# An antibody Fv against a Bacteroides HNH motif protein

The surface this antibody covers is a patch of strands and loops bordered by helix, where aromatic rings and prolines lie among charged side chains. It belongs to an HNH endonuclease signature motif containing protein from Bacteroides, possibly a single domain of it.

Target: MPVLILFCLKKFYRTAIIIFSKATLVQDGLRKDASGEYIHRDAYGKAEHPWGWEVDHIKPISEGGTNKLSNLRPLNIPANRGRNN

Starting Fv: VH: DVQLQESGPSLVKPSQTLSLTCSVTGDSITSEQWSWIRKFPGNRLEYMGYVNVSGIAFYNPSLKSRISITRDTSKNQYYLDLNSVTTEDTATYYCANTLLEYWGQGTLVTVSA VL: DIVLTQSPATLSVTPGNSVSLSCRASQSVENFLHWYQQKSHESPRLLIKAASTLASGIPSRFSGSGSGTDFTLSINSVETEDFGMYFCQQYYQQPSTFGGGTKLEIK

Predicted complex (target, then binder):
């Protein structure tokens, strides 16, 4: 179980890096999400970081969207959660 | 070349609102996040807050009841309003992009009766 | 808030010698730490990004190291133009905070 859990986390991290790489490059480690907000490669899931980011569905699952990479984008957490609150 | 310029009063009376303008040239303010930072006498720096690309502002909790950061995209300017100032708000105020690569020259604001 | 403690407060050095400036965080900031230089009557200037990456246009005699809670700015062969204030800044969590600074002065 520890080995399987570590393997799953490593695969998820690689998927997150691929999703992050879809964002517009600014400089090493730093990109802009679809709204132009900064996101940092090393700040995945860091809600307290100004450049923290999370995975977002371009088309919501409830509206027929999928979990395919083509339907996933990185979004800045402060902006995304501020917009939705 | 991106340039930032602070403007506003150099003297404000206690209990009044300190209002500053940052004029940005060389880039659209809607393409970037913009910050206010201040430097107190004695060389202490404080990050006051920023407004993001979507126009949402984020404030230092120490100031959140008194601070407002807004922007006017048609003038390519963003603003600082600090309410109910005291002499402890005397500082040099800087505008900067949130990456802190581009800074204005700073403007000294003295709060004095 | 994350407190950044810089030491020493003042560092006297003869030009040509090398120095190291310390910044210690009250909790881990990973590598989310910048270094700035501020000379008299100037705005701060970004020197080091993300603990160790030299900012554009900064001479290679400047370098940064460390992660977590302990960070070092090093200046190899100090030049007369290097005298002034040096600040660290964490951007690991809001609100971003700065250290109290180290004044680098001629010995």
């Amino acid at each position: 179980m520890p080995v399987l859990i570590l393997f799953c986390l490593k695969k998820f991290y690689r998927t997150a890096i691929i999703i992050f790489s879809k964002a517009t490059l600014v400089q090493d480690g730093l990109r802009k999400d679809a709204s132009g907000e900064y996101i940092h490669r090393d700040a995945y899931g860091k809600a307290e970081h100004p450049w923290g980011w999370e995975v977002d569905h371009i088309k919501p699952i409830s509206e027929g969207g999928t979990n395919k990479l083509s339907n996933l984008r990185p979004l800045n957490i402060p902006a995304n959660r501020g917009r939705n609150n | 070349d991106v340039q930032l310029q602070e403007s506003g009063p150099s003297l404000v009376k206690p209990s009044q609102t300190l209002s500053l303008t940052c004029s940005v040239t060389g880039d659209s303010i809607t393409s970037e996040q913009w910050s206010w930072i201040r430097k107190f006498p004695g060389n202490r720096l404080e990050y006051m807050g920023y407004v993001n690309v979507s126009g949402i502002a984020f404030y230092n909790p120490s100031l959140k009841s008194r601070i407002s950061i807004t922007r006017d995209t048609s003038k390519n300017q963003y603003y600082l309003d600090l309410n109910s100032v005291t002499t402890e708000d005397t500082a040099t105020y800087y505008c900067a992009n949130t990456l802190l690569e581009y800074w204005g020259q700073g403007t000294l604001v003295t709060v004095s009766a | 808030d994350i407190v950044l403690t810089q030491s020493p407060a003042t560092l006297s050095v003869t030009p040509g010698n090398s120095v190291s400036l310390s910044c210690r965080a009250s909790q881990s900031v990973e590598n989310f730490l910048h270094w700035y230089q501020q000379k008299s009557h100037e705005s701060p200037r970004l020197l080091i990004k993300a603990a160790s990456t030299l900012a554009s246009g900064i001479p290679s005699r400047f370098s940064g190291s460390g992660s977590g809670t302990d960070f070092t700015l090093s200046i190899n062969s100090v030049e007369t133009e290097d005298f002034g204030m040096y600040f660290c800044q964490q951007y690991y969590q809001q609100p971003s905070t700065f250290g109290g600074g180290t004044k680098l002065e001629i010995k």

Every structure and change in binding below reflects a model's assessment of the interface, not a measurement. Numbering is sequential along each chain. Binder residues are marked VH or VL, and unmarked residues are the target's. Each variant is built on and compared with the reference, the best design up to that point.

## Contacts around H40, H49 and W51

Q: What does VH T98K + VL Q93E, in the two CDR3 loops, do to the starting design?

A: It is predicted to destabilize the complex greatly. In the reference, VH T98 grazes W51 and VL Q93 rests against E48. The variant cannot be placed reliably, so its contacts are unknown. A long lysine might crowd W51, and a glutamate might repel E48, but neither replacement is tested alone.

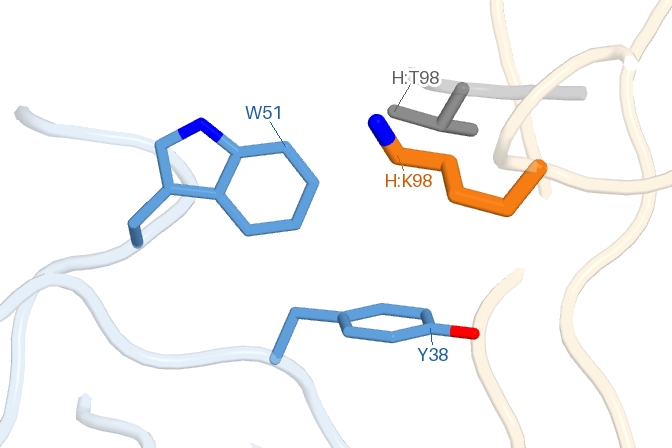
VH T98K near target Y38 and W51, with the old side chain gray, the new one orange and target residues blue, as in all close-ups. The close-ups each come from a single predicted structure, whose polar contacts are dashed; a bond that most other predictions lack is treated as absent in the text.

Q: How does VL F32I, in CDR-L1, fare?

A: A large destabilization is predicted. The phenylalanine lies against H40, D42, K46 and H49, whereas isoleucine yields no dependable binding geometry. Both are hydrophobic, which suggests that the flat ring offers a fit that a branched chain cannot.

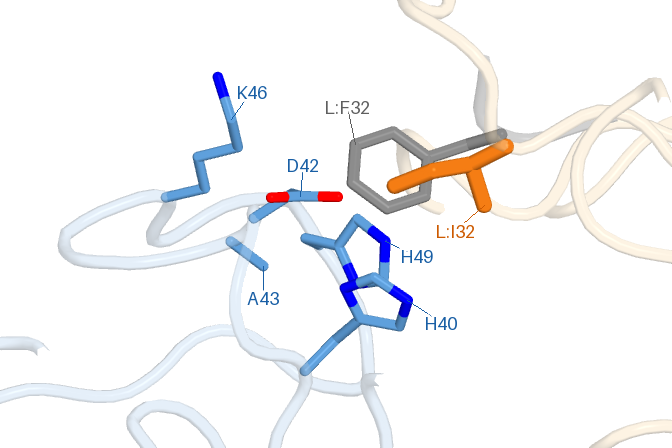
VL F32I laid onto the earlier pose, with target H40, D42, K46 and H49.

Q: What follows from VH Q33M + VH Y50I, in CDR-H1 and CDR-H2?

A: Predicted stability is essentially unchanged, and the reference stays. VH M33 gives up glutamine's hydrogen bond to E37 and leans on Y38. VH I50 brushes P50, where tyrosine also skims P78. The binder repositions, adding contact between VH F58 and P50 but losing the backbone hydrogen bond from VH S31 to K32. Gains and losses appear to cancel.

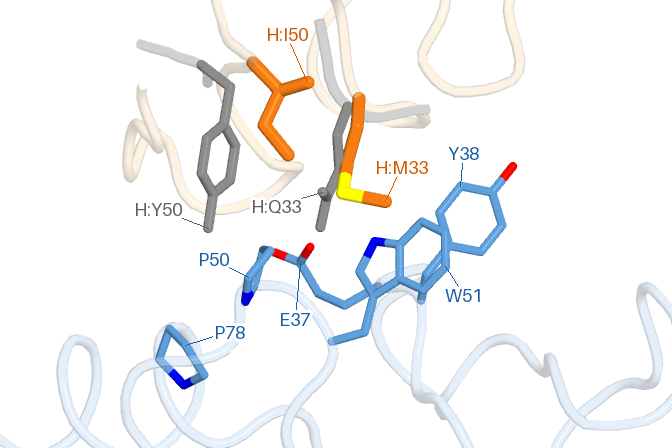
VH Q33M + VH Y50I among target E37, Y38, P50, W51 and P78.

Q: What about VL F32A, back in CDR-L1?

A: This is predicted to destabilize the complex, though less than isoleucine does. Again no trustworthy pose emerges. A methyl group presumably cannot cover the surface the ring covers around H40 and H49. Since alanine does less harm than isoleucine, shape seems to matter as well as size.

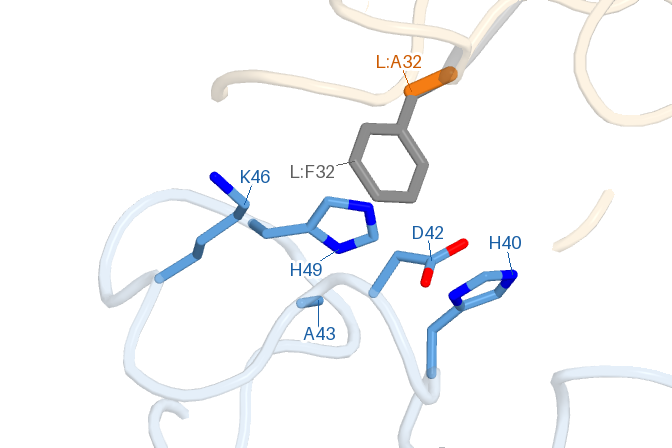
VL F32A laid onto the earlier pose, with target H40, D42, K46 and H49.

## The E37 strand and the tip of CDR-L3

Q: What happens with VH V53Y + VH L99Y, in CDR-H2 and CDR-H3?

A: The pair is predicted to destabilize the complex severely. VH V53 sits against G36 and E37 and makes a backbone hydrogen bond to E37, while VH L99 nestles among L30, Y38 and W51. The variant's placement is uncertain. Either tyrosine could be too bulky for its site.

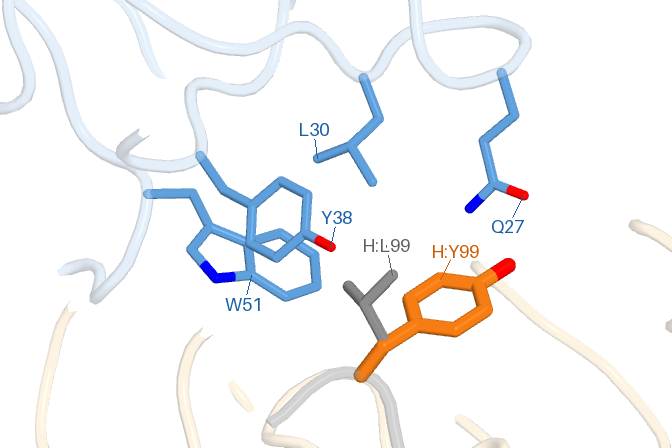
VH L99Y laid onto the earlier pose, with target Q27, L30, Y38 and W51.

Q: What is the effect of VH S54N, in CDR-H2?

A: The model predicts strong destabilization. Serine hydrogen-bonds to E37 and R83, with a backbone bond to E37 as well, and asparagine leaves the binding mode unresolved. An amide can form hydrogen bonds too, but its greater reach probably fits poorly where the short hydroxyl sits.

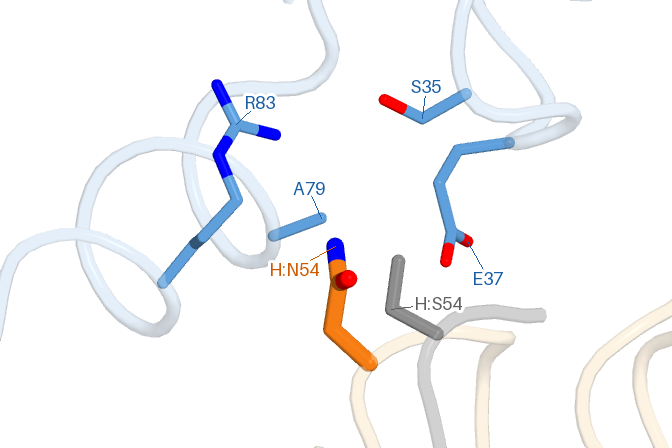
VH S54N beside target S35, E37, A79 and R83.

Q: Where does VL Q93G, in CDR-L3, lead?

A: It is predicted to stabilize the complex and becomes the reference. Glycine loses the contact with E48 and makes no lasting one of its own, but the binder settles differently. VH E32 gains a salt bridge to K32, VH Y50 a hydrogen bond to W51, and VH I56 contact with P78. The hydrogen bonds from VH S31 to K32 and VH Q33 to E37 disappear, as does VH E32's packing against Y38. The benefit looks indirect, perhaps arising from a more flexible loop.

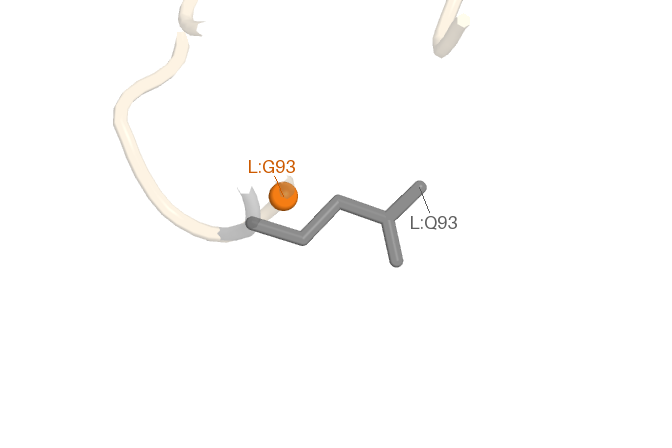
VL Q93G with the old binder laid onto the new pose and no target residue close enough to draw.

Q: What does VH V53Y do on its own?

A: Alone, it is predicted to destabilize the complex sharply. Valine holds against E37 with its backbone hydrogen-bonded there, while tyrosine gives no credible arrangement. The ring may keep CDR-H2 from seating on the strand. This could suffice to explain the earlier tyrosine pair, leaving the effect of VH L99Y unknown.

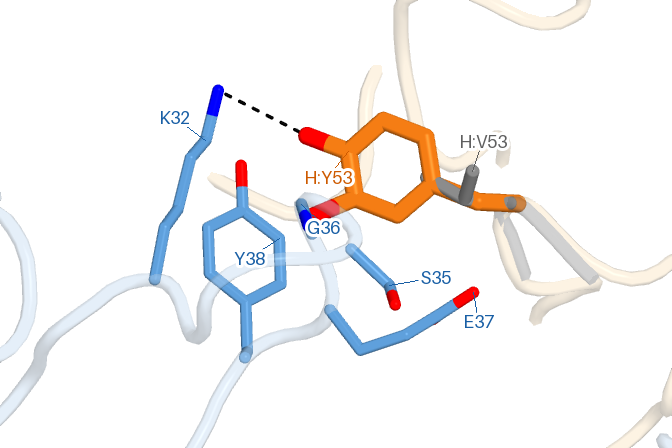
VH V53Y beside target K32, S35, G36, E37 and Y38.

## Around P50 and D42

Q: How does VH E101G + VL Q94P, in the CDR3 loops, compare?

A: A large stabilization is predicted, and both replacements are carried forward. VL Q94 touches P50, and proline extends that contact to H49. VH position 101 has no persistent contact before or after. Elsewhere, VH Q33 gains a hydrogen bond to W51, VL Y92 gains one to D42, and VH E32 returns to Y38, while VH T98 leaves Y38 and VL F32 leaves W51. Proline may brace its loop and glycine may let CDR-H3 relax, but their shares cannot be separated.

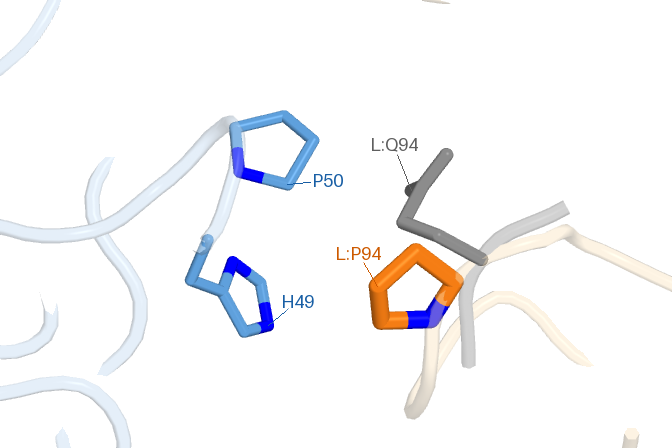
VL Q94P beside target H49 and P50.

Q: What comes of VH Y50M + VL E30S, in CDR-H2 and CDR-L1?

A: Together they are predicted to stabilize the complex, giving a new reference. Methionine drops tyrosine's hydrogen bond to W51 and only skims P50 and W51. VL E30 lies near the likewise negative D42, whereas serine makes no regular contact. VH Q33 now presses against W51, and VL Y92 adds packing with D42 and a backbone hydrogen bond to H49. Relief of charge repulsion is plausible, although methionine may contribute.

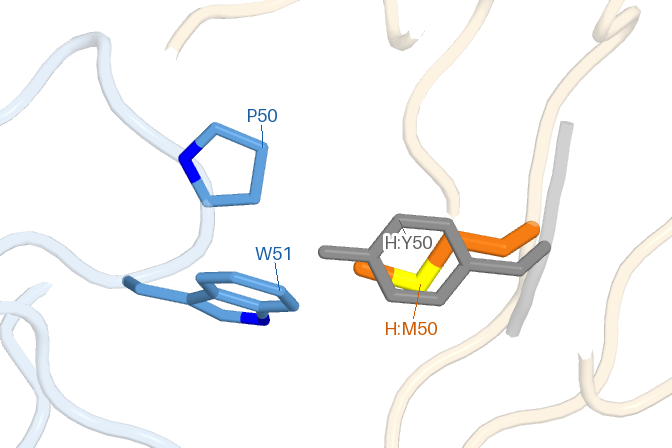
VH Y50M beside target P50 and W51.

## The light chain between Q27 and D42

Q: What does VL F32L do in this setting?

A: Leucine is predicted to destabilize the complex. Phenylalanine now spans G29, L30 and H40, of which leucine reaches only H40. VL N31 loses its hydrogen bond to Q27 and VL Y92 its backbone bond to H40, although VH M50 closes on P50. The ring seems both to fill this site and to position its neighbours.

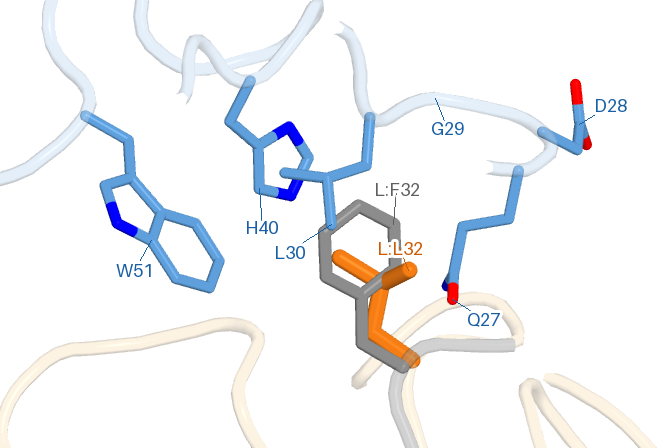
VL F32L near target Q27, G29, L30, H40 and W51.

Q: How does VH L100H + VL Y91W, in the CDR3 loops, turn out?

A: The complex is predicted to be destabilized. Histidine forms a hydrogen bond to Y38, which leucine hardly reaches. Tryptophan keeps tyrosine's packing with Q27 and W51 and adds L30, but forfeits the hydrogen bond to Q27. VL N31 also switches from Q27 to D28. Losing these bonds to Q27 may outweigh the gains, though neither replacement is isolated.

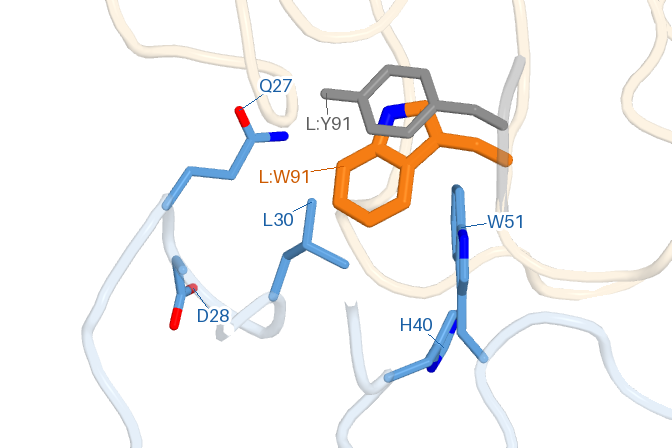
VL Y91W near target Q27, D28, L30, H40 and W51.

Q: What is the result of VH I56L + VL Y92K, in CDR-H2 and CDR-L3?

A: The prediction is that it destabilizes the complex. Leucine touches P78 as isoleucine does. Lysine trades tyrosine's hydrogen bond to D42 for a salt bridge and keeps the backbone bond to H49, but loses the one to H40. VL N31 and VL Y91 lose their respective hydrogen bond and packing with Q27, and VL F32 leaves L30. The new charge pair apparently fails to compensate, though leucine's part is unknown.

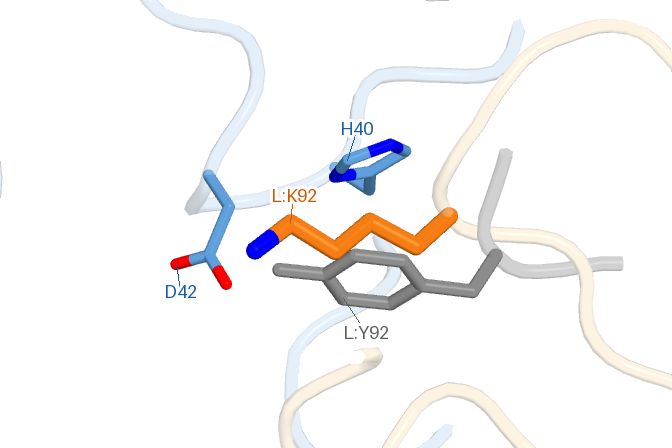
VL Y92K beside target H40 and D42.

Q: What about VL F32Y + VL P94M, in CDR-L1 and CDR-L3?

A: This variant is predicted to destabilize the complex heavily. Tyrosine hydrogen-bonds to the G29 backbone and touches D42, but leaves L30. Methionine keeps proline's contact with P50 and loses H49. The hydrogen bonds from VL N31 to Q27 and VL Y92 to D42 also vanish. A displaced ring, a looser loop or both could be responsible.

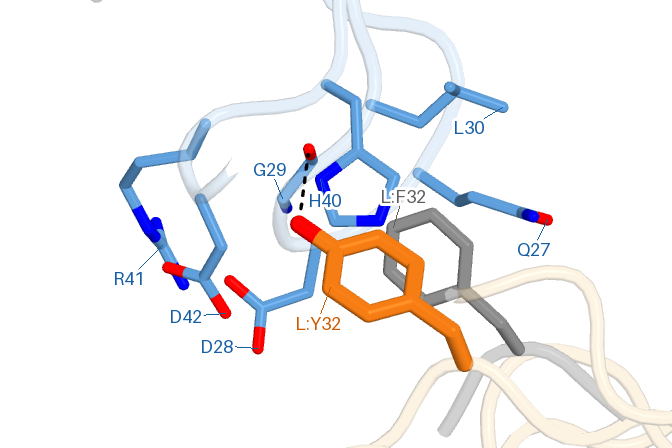
VL F32Y near target Q27, G29, L30, H40 and D42.

## Either side of W51

Q: What does VH S54D + VL Y91R, in CDR-H2 and CDR-L3, bring?

A: A major destabilization is predicted. Aspartate forms a salt bridge with R83 and keeps the backbone bond to E37, but replaces serine's side-chain bond to E37 with a close like charge. Arginine retains contact with W51 and loses tyrosine's hold on Q27. Each replacement has a plausible cost.

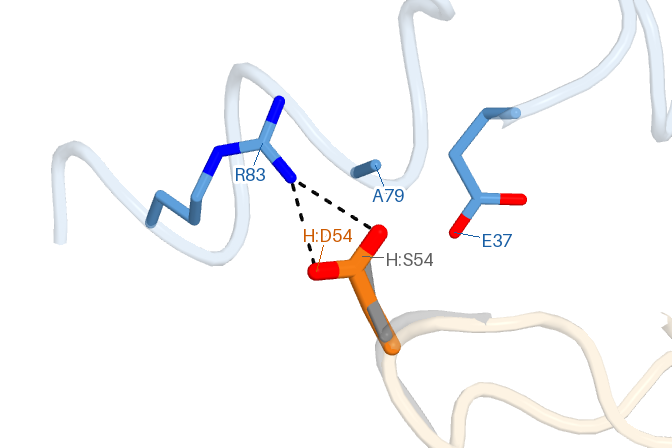
VH S54D beside target E37, A79 and R83.

Q: How does VL F32W + VL Y92F, in CDR-L1 and CDR-L3, perform?

A: It is predicted to destabilize the complex. Tryptophan keeps the old ring's contacts, reaches W51 and hydrogen-bonds to the D28 backbone. VL F92 stays on H40 but loses D42 and the backbone bond to H49, and VL A50 parts from Q27. The missing hydroxyl may be the cost, though the larger ring could also disturb the fit.

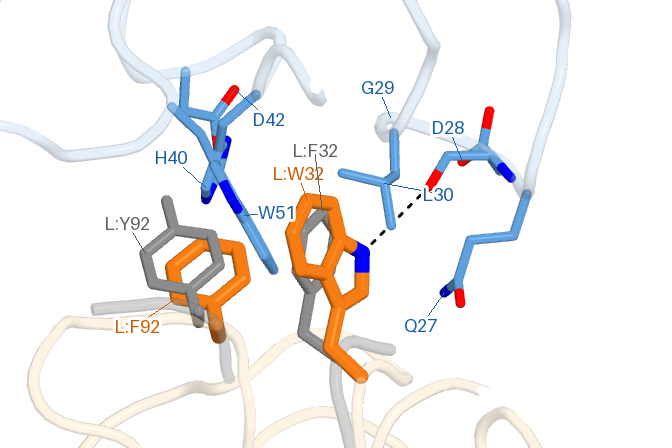
VL F32W + VL Y92F among target D28, G29, L30, H40, D42 and W51.

Q: What happens with VH Q33Y + VH V53W, in CDR-H1 and CDR-H2?

A: These replacements are predicted to destabilize the complex greatly. Tyrosine still lies against Y38 and W51 but lacks glutamine's hydrogen bond to W51. Tryptophan keeps valine's E37 contacts and spreads onto S35 and G36, while VH N52 loses its hydrogen bond to E37. As with VH V53Y, bulk here may disturb CDR-H2, though VH Q33Y could share the cost.

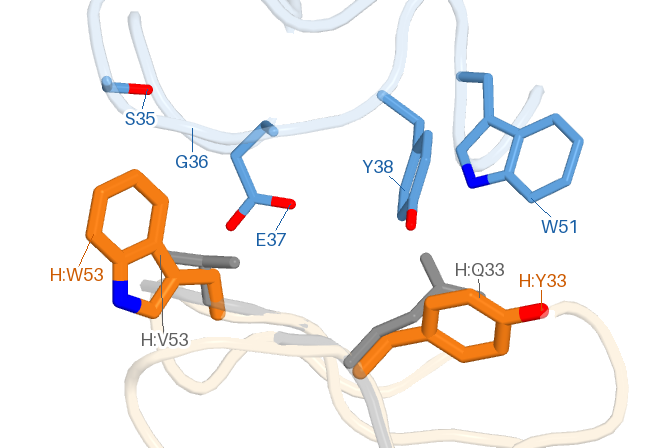
VH Q33Y + VH V53W among target S35, G36, E37, Y38 and W51.

## What the target wants

The best design carries VH Y50M + VH E101G + VL E30S + VL Q93G + VL Q94P. It is predicted to form a much more stable complex than the start, with a confidently modelled interface.

Final Fv: VH: DVQLQESGPSLVKPSQTLSLTCSVTGDSITSEQWSWIRKFPGNRLEYMGMVNVSGIAFYNPSLKSRISITRDTSKNQYYLDLNSVTTEDTATYYCANTLLGYWGQGTLVTVSA VL: DIVLTQSPATLSVTPGNSVSLSCRASQSVSNFLHWYQQKSHESPRLLIKAASTLASGIPSRFSGSGSGTDFTLSINSVETEDFGMYFCQQYYGPPSTFGGGTKLEIK

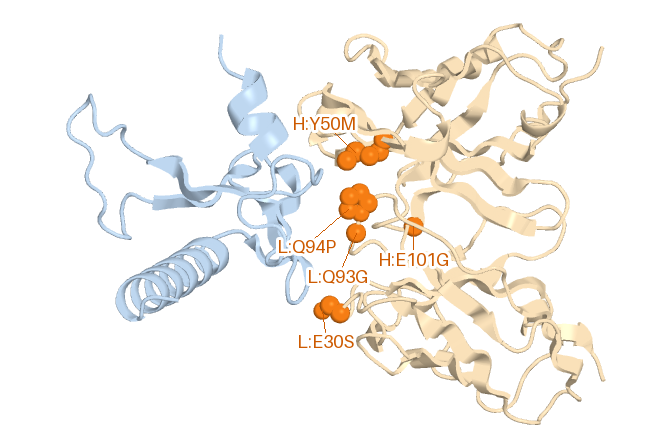
The final complex, with the target pale blue, the binder pale orange and side chains that differ from the start as orange spheres.

On VH, the predictions favor a compact valine at 53 and serine at 54, which join N52 of VH in holding E37. VH Q33 and VH L99 meet Y38 and W51, VH E32 pairs with K32, and the hydrophobic VH I56 and VH F58 cover P78.

On VL, they favor phenylalanine at 32 against G29, L30 and H40, and tyrosines at 91 and 92 that both pack and hydrogen-bond, to Q27 and D42 respectively. Glycine is favored at VL 93. Proline at VL 94, glycine at VH 101, methionine at VH 50 and serine at VL 30 are supported only in pairs.

The predictions argue against large rings at VH 53, asparagine at VH 54, aliphatic side chains at VL 32 and, more tentatively, acidic residues beside E37 or D42. They give no reason to accept an extra salt bridge or wider packing at the expense of the hydrogen bonds to Q27, E37 and D42.